# Side-chain swaps in a minibinder for a phage head-tail connector protein

The target is a phage head-tail connector protein from Thomasclavelia, possibly a single domain of it: MTQGEMLKLLVPEITDDDISVLLELSKGVILNERYPFGEYPLNDLGETFIEDRYKEIQVQMCVEMYNRRGSEGEVQRNENGISRTYDTADISKALINRIIPKCEIL

The starting design is a 73-residue minibinder: SKSLKELIEEIIDQLIDNYPENKEQFEDMKELYIYVIEDSKEQAIIVAEKFKEKYPDNPFIKSMAENVLKHLQ

The predicted pose of the binder on its target:
């Protein structure tokens, strides 16, 4: 079952356009959390990819983003000028924390 | 109720805040994603092809643009 097929089962009203955008948006989030220094590994076709262990997290991230777009928002308010980046209104910290950043040696 | 467009804008702004050196590419990605969700197929194709030319050595952009183009077929 593809990730798009899983999303249609989990969110029956989702469109193919929404699936396409949410999968690419979540891929960008996951890759930048996984590789904070921007050195993305490539498959044999020279393409970036989501490691198998994060593909289910990607689907959950798409479901959270889709469902929270109309929900109550903020788990954390701005304090002392701290930005609301990745605030839990859009993507949960629980999902972000499951992405293990690849450490740079040295 | 937050629209999907507003969600895209917020997530892209968070990516820019986290990775400011990639600001221009994330702003370009935002434009493309908005065309796709607004069903502006012809403009989305034009923009996706332009982004492949603008970032010829960026495999993330290449992969993303080709996936979007495949979807729009």
């Amino acid at each position: 079952m593809t990730q798009g097929e899983m999303l249609k089962l989990l969110v029956p009203e989702i469109t193919d356009d929404d699936i396409s955008v949410l999968l690419e948006l979540s891929k960008g989030v996951i890759l930048n959390e996984r590789y904070p220094f921007g050195e993305y590994p490539l498959n044999d076709l020279g393409e970036t990819f989501i490691e198998d262990r994060y593909k289910e997290i990607q689907v959950q991230m798409c479901v959270e983003m889709y469902n929270r777009r109309g929900s109550e928002g903020e788990v954390q308010r701005n304090e002392n000028g701290i930005s609301r980046t990745y605030d839990t209104a859009d993507i949960s910290k629980a999902l972000i924390n499951r992405i293990i950043p690849k450490c740079e040696i040295l | 109720s937050k629209s999907l467009k507003e969600l895209i804008e917020e997530i892209i702004d968070q990516l820019i805040d986290n990775y400011p050196e990639n600001k221009e590419q994330f702003e370009d990605m935002k434009e493309l994603y908005i065309y796709v969700i607004e069903d502006s197929k012809e403009q989305a194709i034009i923009v996706a092809e332009k982004f492949k030319e603008k970032y010829p050595d960026n495999p993330f952009i290449k992969s993303m643009a080709e996936n979007v183009l495949k979807h729009l077929q």

The site includes a helical stretch of the target, from acidic D16 and D17 past nonpolar V21, L25 and V29 to N32, along with loops bearing Y40, T48, Y86 and D90. The binder meets it mainly through helices 1, 2 and 4. Every structure and binding outcome here is computed, and none comes from an experiment.

Each mutant carries one swap and is compared with the working design, the best so far. Swapped positions always belong to the binder.

## 1. S to D at position 63

S63, in helix 4, hydrogen-bonds to the backbone of target T48. What does aspartate do here?

Prediction: The swap is predicted to be beneficial and enters the working design. D63 keeps the backbone bond, adds another hydrogen bond to T48 and rests against target E47. Binder E66 also no longer sits near the like charge of E47. The carboxylate probably anchors this loop better than a hydroxyl does.

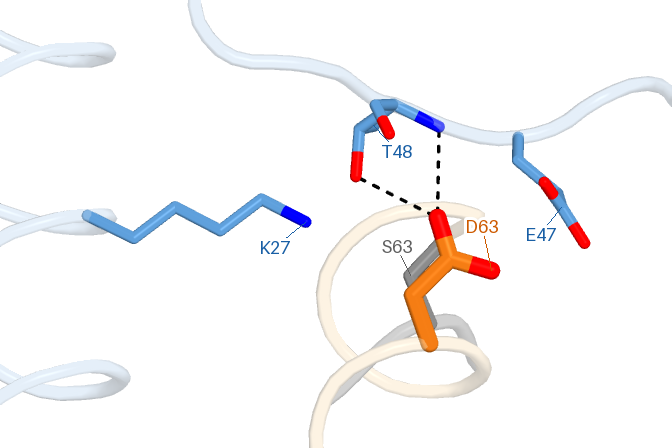
S to D at position 63 (old side chain gray, new one orange), with target K27, E47 and T48 in blue. Each close-up shows one of several predicted models, with close polar atoms joined by dashes; only those that persist from model to model count as bonds in the text.

## 2. Q to R at position 14

Q14, in helix 1, lies against target Y86. How does a longer, positive side chain fare?

Prediction: The mutant comes out far behind in the prediction. R14 only grazes target T85, Y86, T88 and A89, suggesting that it fits this loop less well than glutamine.

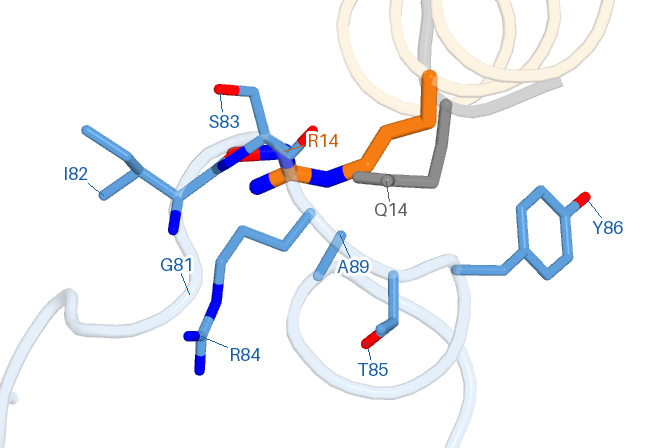
Q to R at position 14, with target R84, T85, Y86 and A89.

## 3. H to Y at position 71

H71, in helix 4, touches target D16, D17 and S20 and hydrogen-bonds to D17. What follows from a larger ring?

Prediction: Predicted affinity is much lower. Y71 still bonds to D17 but loses the close packing, and contacts shift elsewhere, with binder Y33 leaving target L25. Tyrosine may be too long to nestle here without moving the binder.

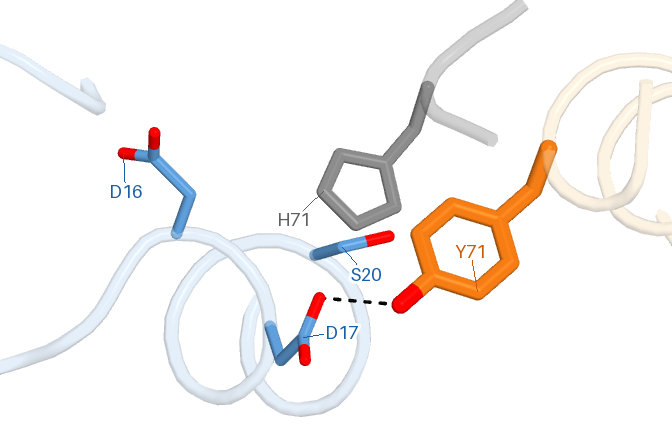
H to Y at position 71, with target D16, D17 and S20.

## 4. Y to F at position 33

Y33, in helix 2, covers target V21, E24 and L25. What is the effect of removing its hydroxyl?

Prediction: This mutant comes out ahead in the prediction and becomes the working design. F33 touches the same residues, so the contacts alone do not explain the gain. A largely nonpolar patch may prefer a ring with no polar group to bury.

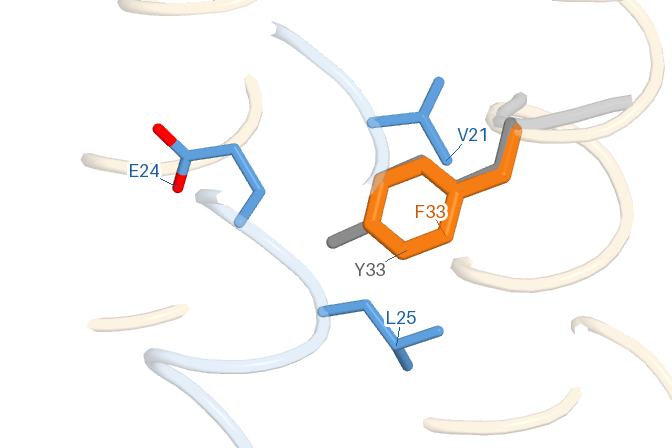
Y to F at position 33, with target V21, E24 and L25.

## 5. I to V at position 11

I11, in helix 1, meets target L25, M65 and I91. How does a side chain one carbon smaller compare?

Prediction: The swap is predicted to be neutral, and I11 stays. V11 keeps L25 but trades M65 and I91 for target D90, while binder Y19 picks up target P36. The position appears to allow some variation in size.

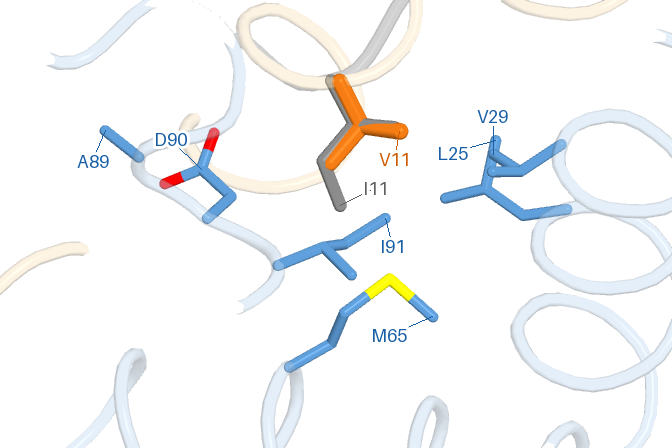
I to V at position 11, with target L25, M65, D90 and I91.

## 6. F to I at position 60

F60, in helix 4, sits against target K27, G28, L31 and Y40. What happens with a branched aliphatic residue?

Prediction: The change is predicted to be strongly deleterious, and no reliable binding arrangement emerges. Glycine has no side chain, so G28 probably leaves a hollow that a flat ring fills better than isoleucine.

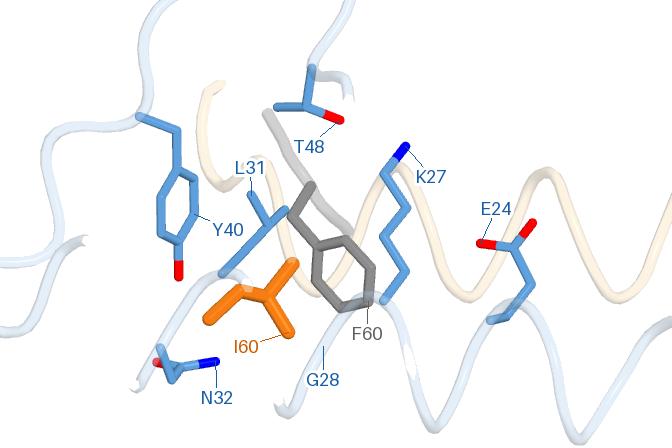
F to I at position 60, overlaid on the working design's pose, with target G28, L31 and Y40.

## 7. Q to M at position 14

In the present working design, Q14 touches target Y86 and hydrogen-bonds to the backbone of Y86 and D87. How does a nonpolar residue of similar length do?

Prediction: Predicted affinity is far lower, and the binder's placement becomes uncertain. Methionine cannot reproduce the amide's hydrogen bonds, which may be what holds this loop.

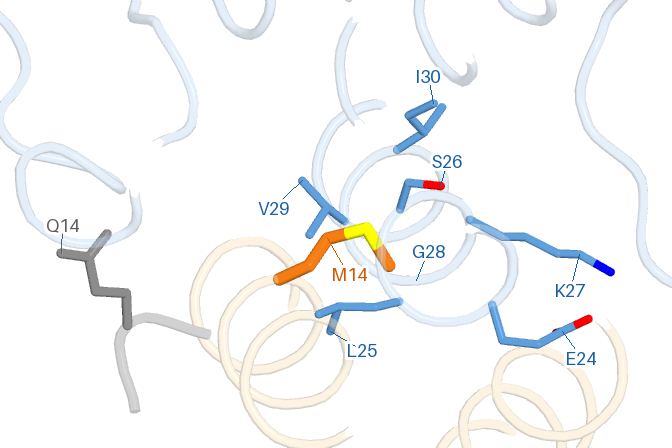
Q to M at position 14, overlaid on the working design's pose, with target L25, G28 and V29.

## 8. N to Q at position 18

N18, in helix 1, brushes target E33, T85 and Y86. What does lengthening it do?

Prediction: The mutant comes out level in the prediction, so N18 remains. Q18 has no lasting partner on the target, and binder L15 loses touch with target V29. The original light contacts probably contribute little.

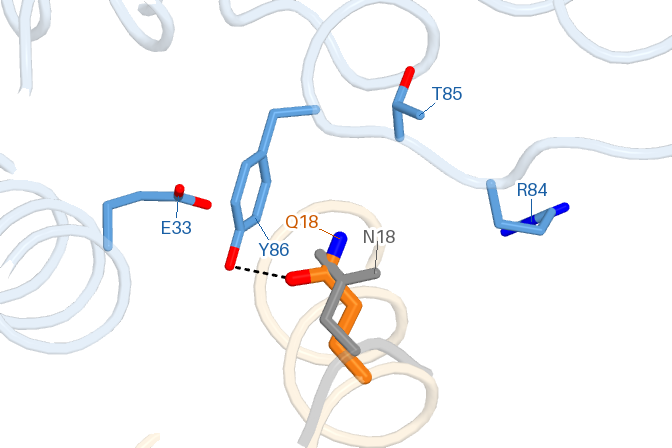
N to Q at position 18, with target E33, R84, T85 and Y86.

## 9. Q to V at position 14

Q14 lies beside target Y86 and bonds to the backbone there and at D87. How does a short, branched residue compare?

Prediction: Valine puts the mutant far behind in the prediction, with no dependable pose. It lacks both the reach and the polar tip of glutamine, and it is less comfortable in a helix; any of these could contribute.

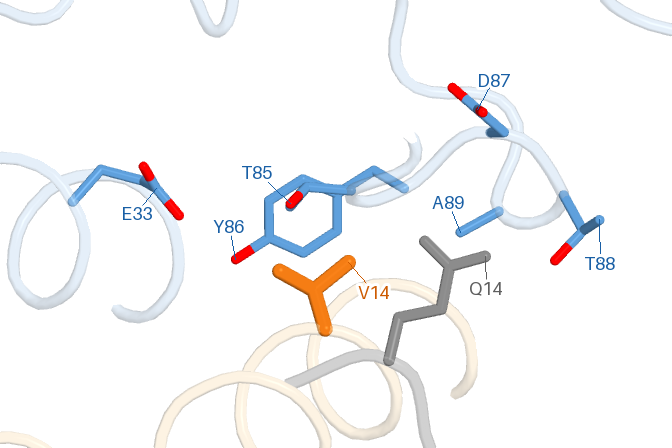
Q to V at position 14, overlaid on the working design's pose, with target T85, Y86 and D87.

## 10. L to W at position 15

L15, in helix 1, contacts target V29 and Y86. What comes of a much larger hydrophobic group?

Prediction: Tryptophan is predicted to be highly deleterious, leaving the complex without a clear arrangement. Its rigid double ring probably crowds a space that leucine already fills.

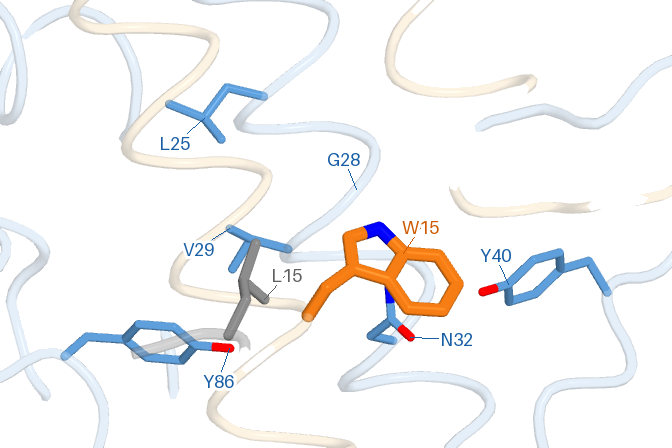
L to W at position 15, overlaid on the working design's pose, with target L25, V29 and Y86.

## 11. F to S at position 33

F33 spans target V21, E24 and L25. How does a small polar residue fare?

Prediction: Predicted affinity is much lower. S33 reaches only V21. Since both tyrosine and phenylalanine cover the whole patch, the likely cause is the loss of the ring's broad surface.

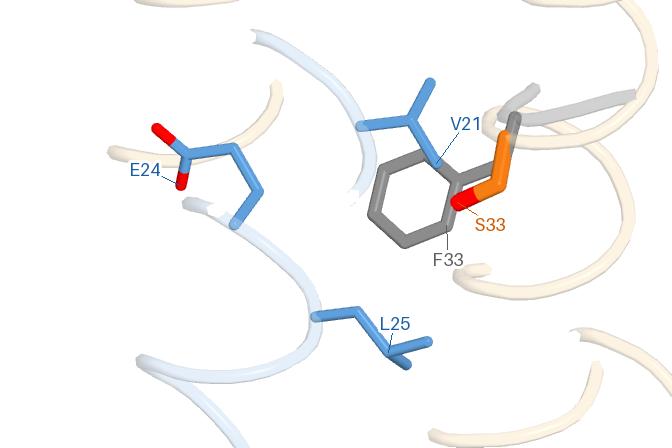
F to S at position 33, with target V21, E24 and L25.

## 12. N to T at position 18

N18 makes glancing contact with target E33, T85 and Y86. What does threonine change?

Prediction: Predicted affinity is about the same, and the swap is not kept. T18 finds no consistent target contact. Binder Y19 gains target P36, while binder Q14 stops resting against target Y86. As with glutamine, position 18 seems peripheral.

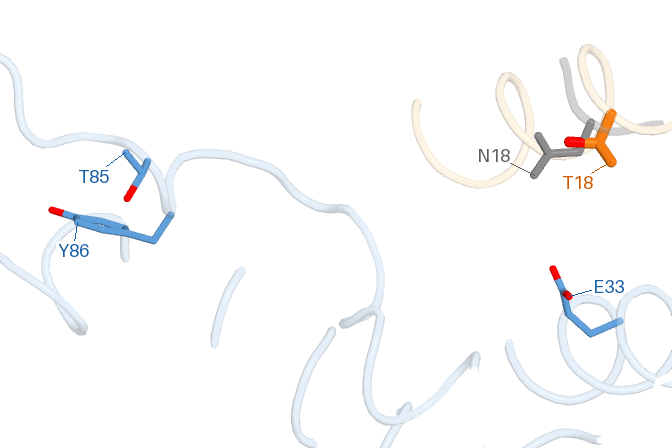
N to T at position 18, with target E33, T85 and Y86.

## 13. F to V at position 60

The ring of F60 meets target K27, G28, L31 and Y40. What is the result with valine?

Prediction: The mutant falls far behind in the prediction and cannot be placed with confidence. Valine is smaller still than isoleucine, and both results suggest that hydrophobicity is insufficient without the ring's size and shape.

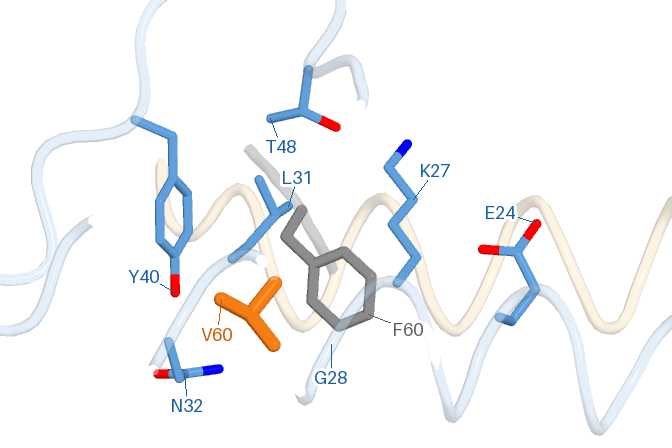
F to V at position 60, overlaid on the working design's pose, with target K27, G28, L31 and Y40.

## 14. Q to K at position 14

Q14 contacts target Y86 and bonds to the Y86 and D87 backbone. How does a flexible amine compare with the amide?

Prediction: Lysine is predicted to be strongly deleterious. The binder adopts another pose, where K14 touches target N97 and P101 and hydrogen-bonds to the backbone of I99. Arginine, methionine, valine and lysine all lack a neutral amide that both donates and accepts hydrogen bonds, which may explain their shared outcome.

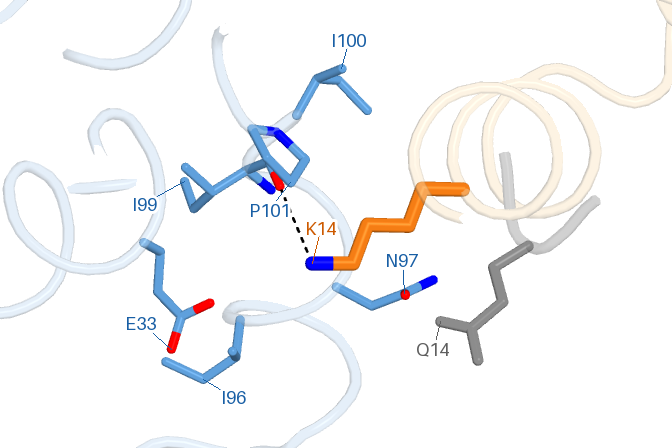
Q to K at position 14, with the binders superposed and target N97, I99 and P101 drawn.

## 15. P to S at position 59

P59, in helix 4, lies against target Y40, L42 and T48. What does a more flexible, polar residue do?

Prediction: Predicted affinity is far lower, and no trustworthy pose is found. Serine gives up both proline's nonpolar ring and its backbone restraint, either of which could matter next to F60.

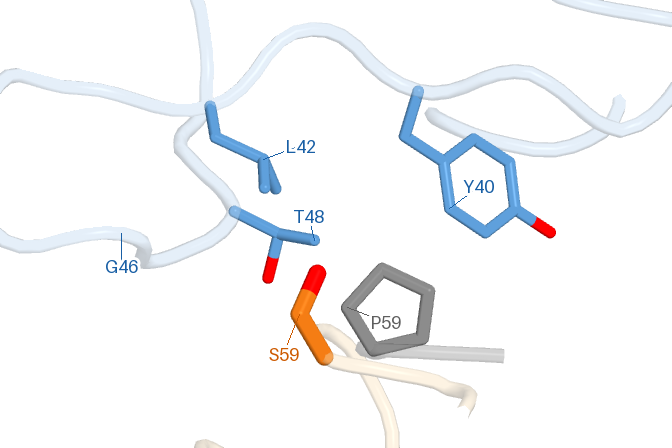
P to S at position 59, overlaid on the working design's pose, with target Y40, L42 and T48.

## 16. L to E at position 7

L7, in helix 1, touches target M65 and D90. What happens when it becomes acidic?

Prediction: The mutant comes out ahead in the prediction, and E7 joins the working design. It keeps both contacts and adds target R68, although it lies near the like charge of D90. Binder L4 gains target Y66 and binder I8 gains target L25, while binder K2 leaves target R69. Attraction to R68 and better seating of helix 1 may outweigh the repulsion.

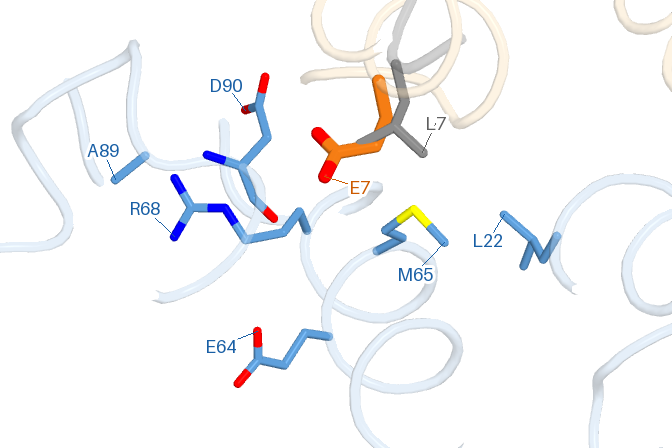
L to E at position 7, with target M65, R68 and D90.

## 17. I to L at position 8

I8, in helix 1, rests on target V21 and L25. How does its isomer compare?

Prediction: Leucine is predicted to be highly deleterious. L8 keeps only V21, and binder L4 loses target Y66. The two side chains are the same size, so the position of the branch probably determines the fit.

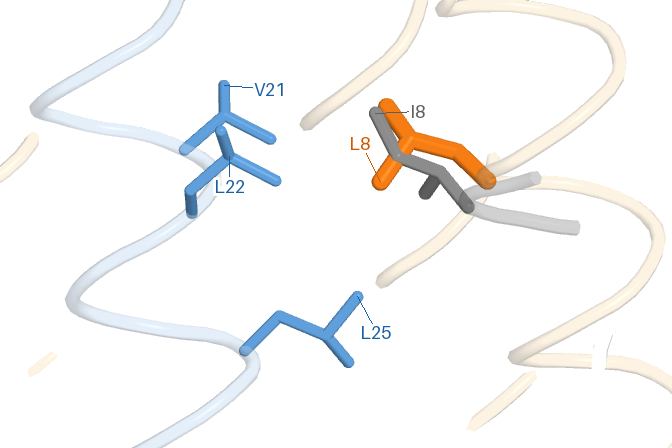
I to L at position 8, with target V21, L22 and L25.

## 18. V to I at position 36

V36, in helix 2, contacts target D17 and V21. What does an extra carbon do?

Prediction: The swap is predicted to be neutral, so V36 is retained. I36 meets the same residues, suggesting that the added carbon is accommodated but finds no new partner.

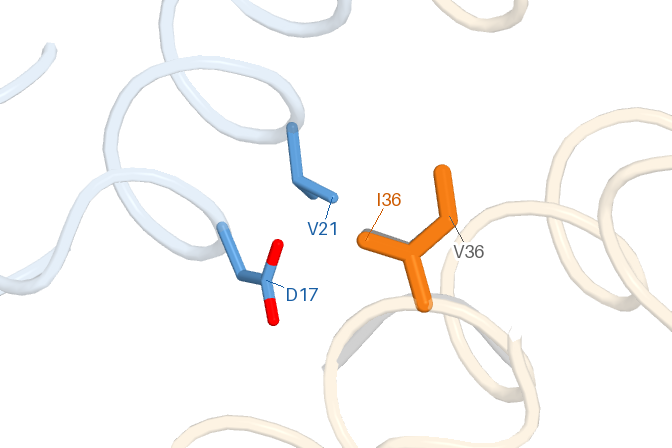
V to I at position 36, with target D17 and V21.

## 19. D to M at position 39

D39, in a binder loop, sits near the like charge of target D17. What follows from an uncharged replacement?

Prediction: The mutant comes out far behind in the prediction, without a well-defined pose. The contacts do not explain this, since removing a repulsion would be expected to help. Aspartate may support the binder's own loop.

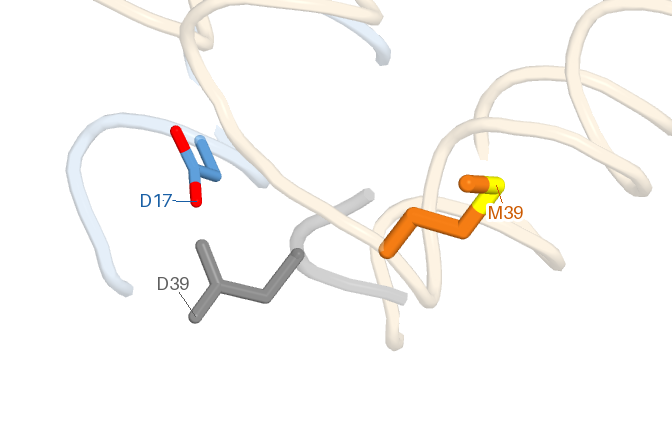
D to M at position 39, overlaid on the working design's pose, with target D17.

## The resulting design

The best design carries S to D at position 63, Y to F at position 33 and L to E at position 7: SKSLKEEIEEIIDQLIDNYPENKEQFEDMKELFIYVIEDSKEQAIIVAEKFKEKYPDNPFIKDMAENVLKHLQ

It comes out far ahead of the starting design in the prediction, and its interface is modelled with confidence.

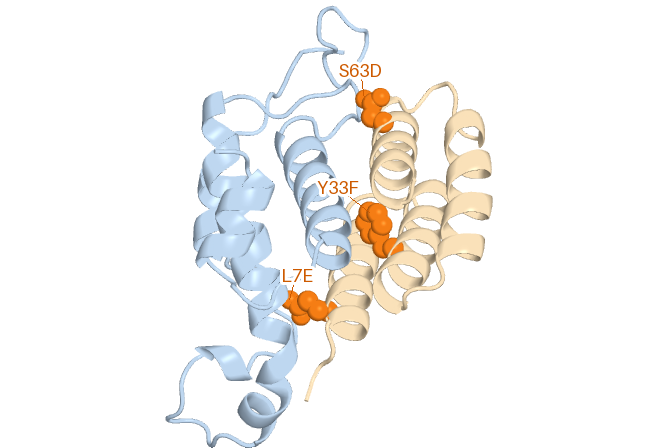
The final complex, with the target pale blue, the binder pale orange and the side chains that differ from the start as orange spheres.

## What this target wants from a binder

The predictions favor closely fitted hydrophobic side chains along target V21, L25 and V29: isoleucine at binder position 8, phenylalanine at 33 and leucine at 15, with either isoleucine or valine at 11 and 36. Around target G28 and Y40, they favor an aromatic ring at binder position 60 beside proline at 59.

At the polar edges, they favor aspartate at 63 for target T48, glutamate at 7 near target R68, and histidine at 71 for target D17. Glutamine at 14 outranks every replacement tried, although its contacts with the target's Y86 loop are not a steady feature of the final model. Position 18 accepts several polar residues.

The predictions argue against shrinking binder positions 33 and 60, enlarging 15 and 71, or moving the branch at 8. They also caution against judging by like charges alone: E7 is favored despite target D90, and D39 is preferred to methionine despite target D17.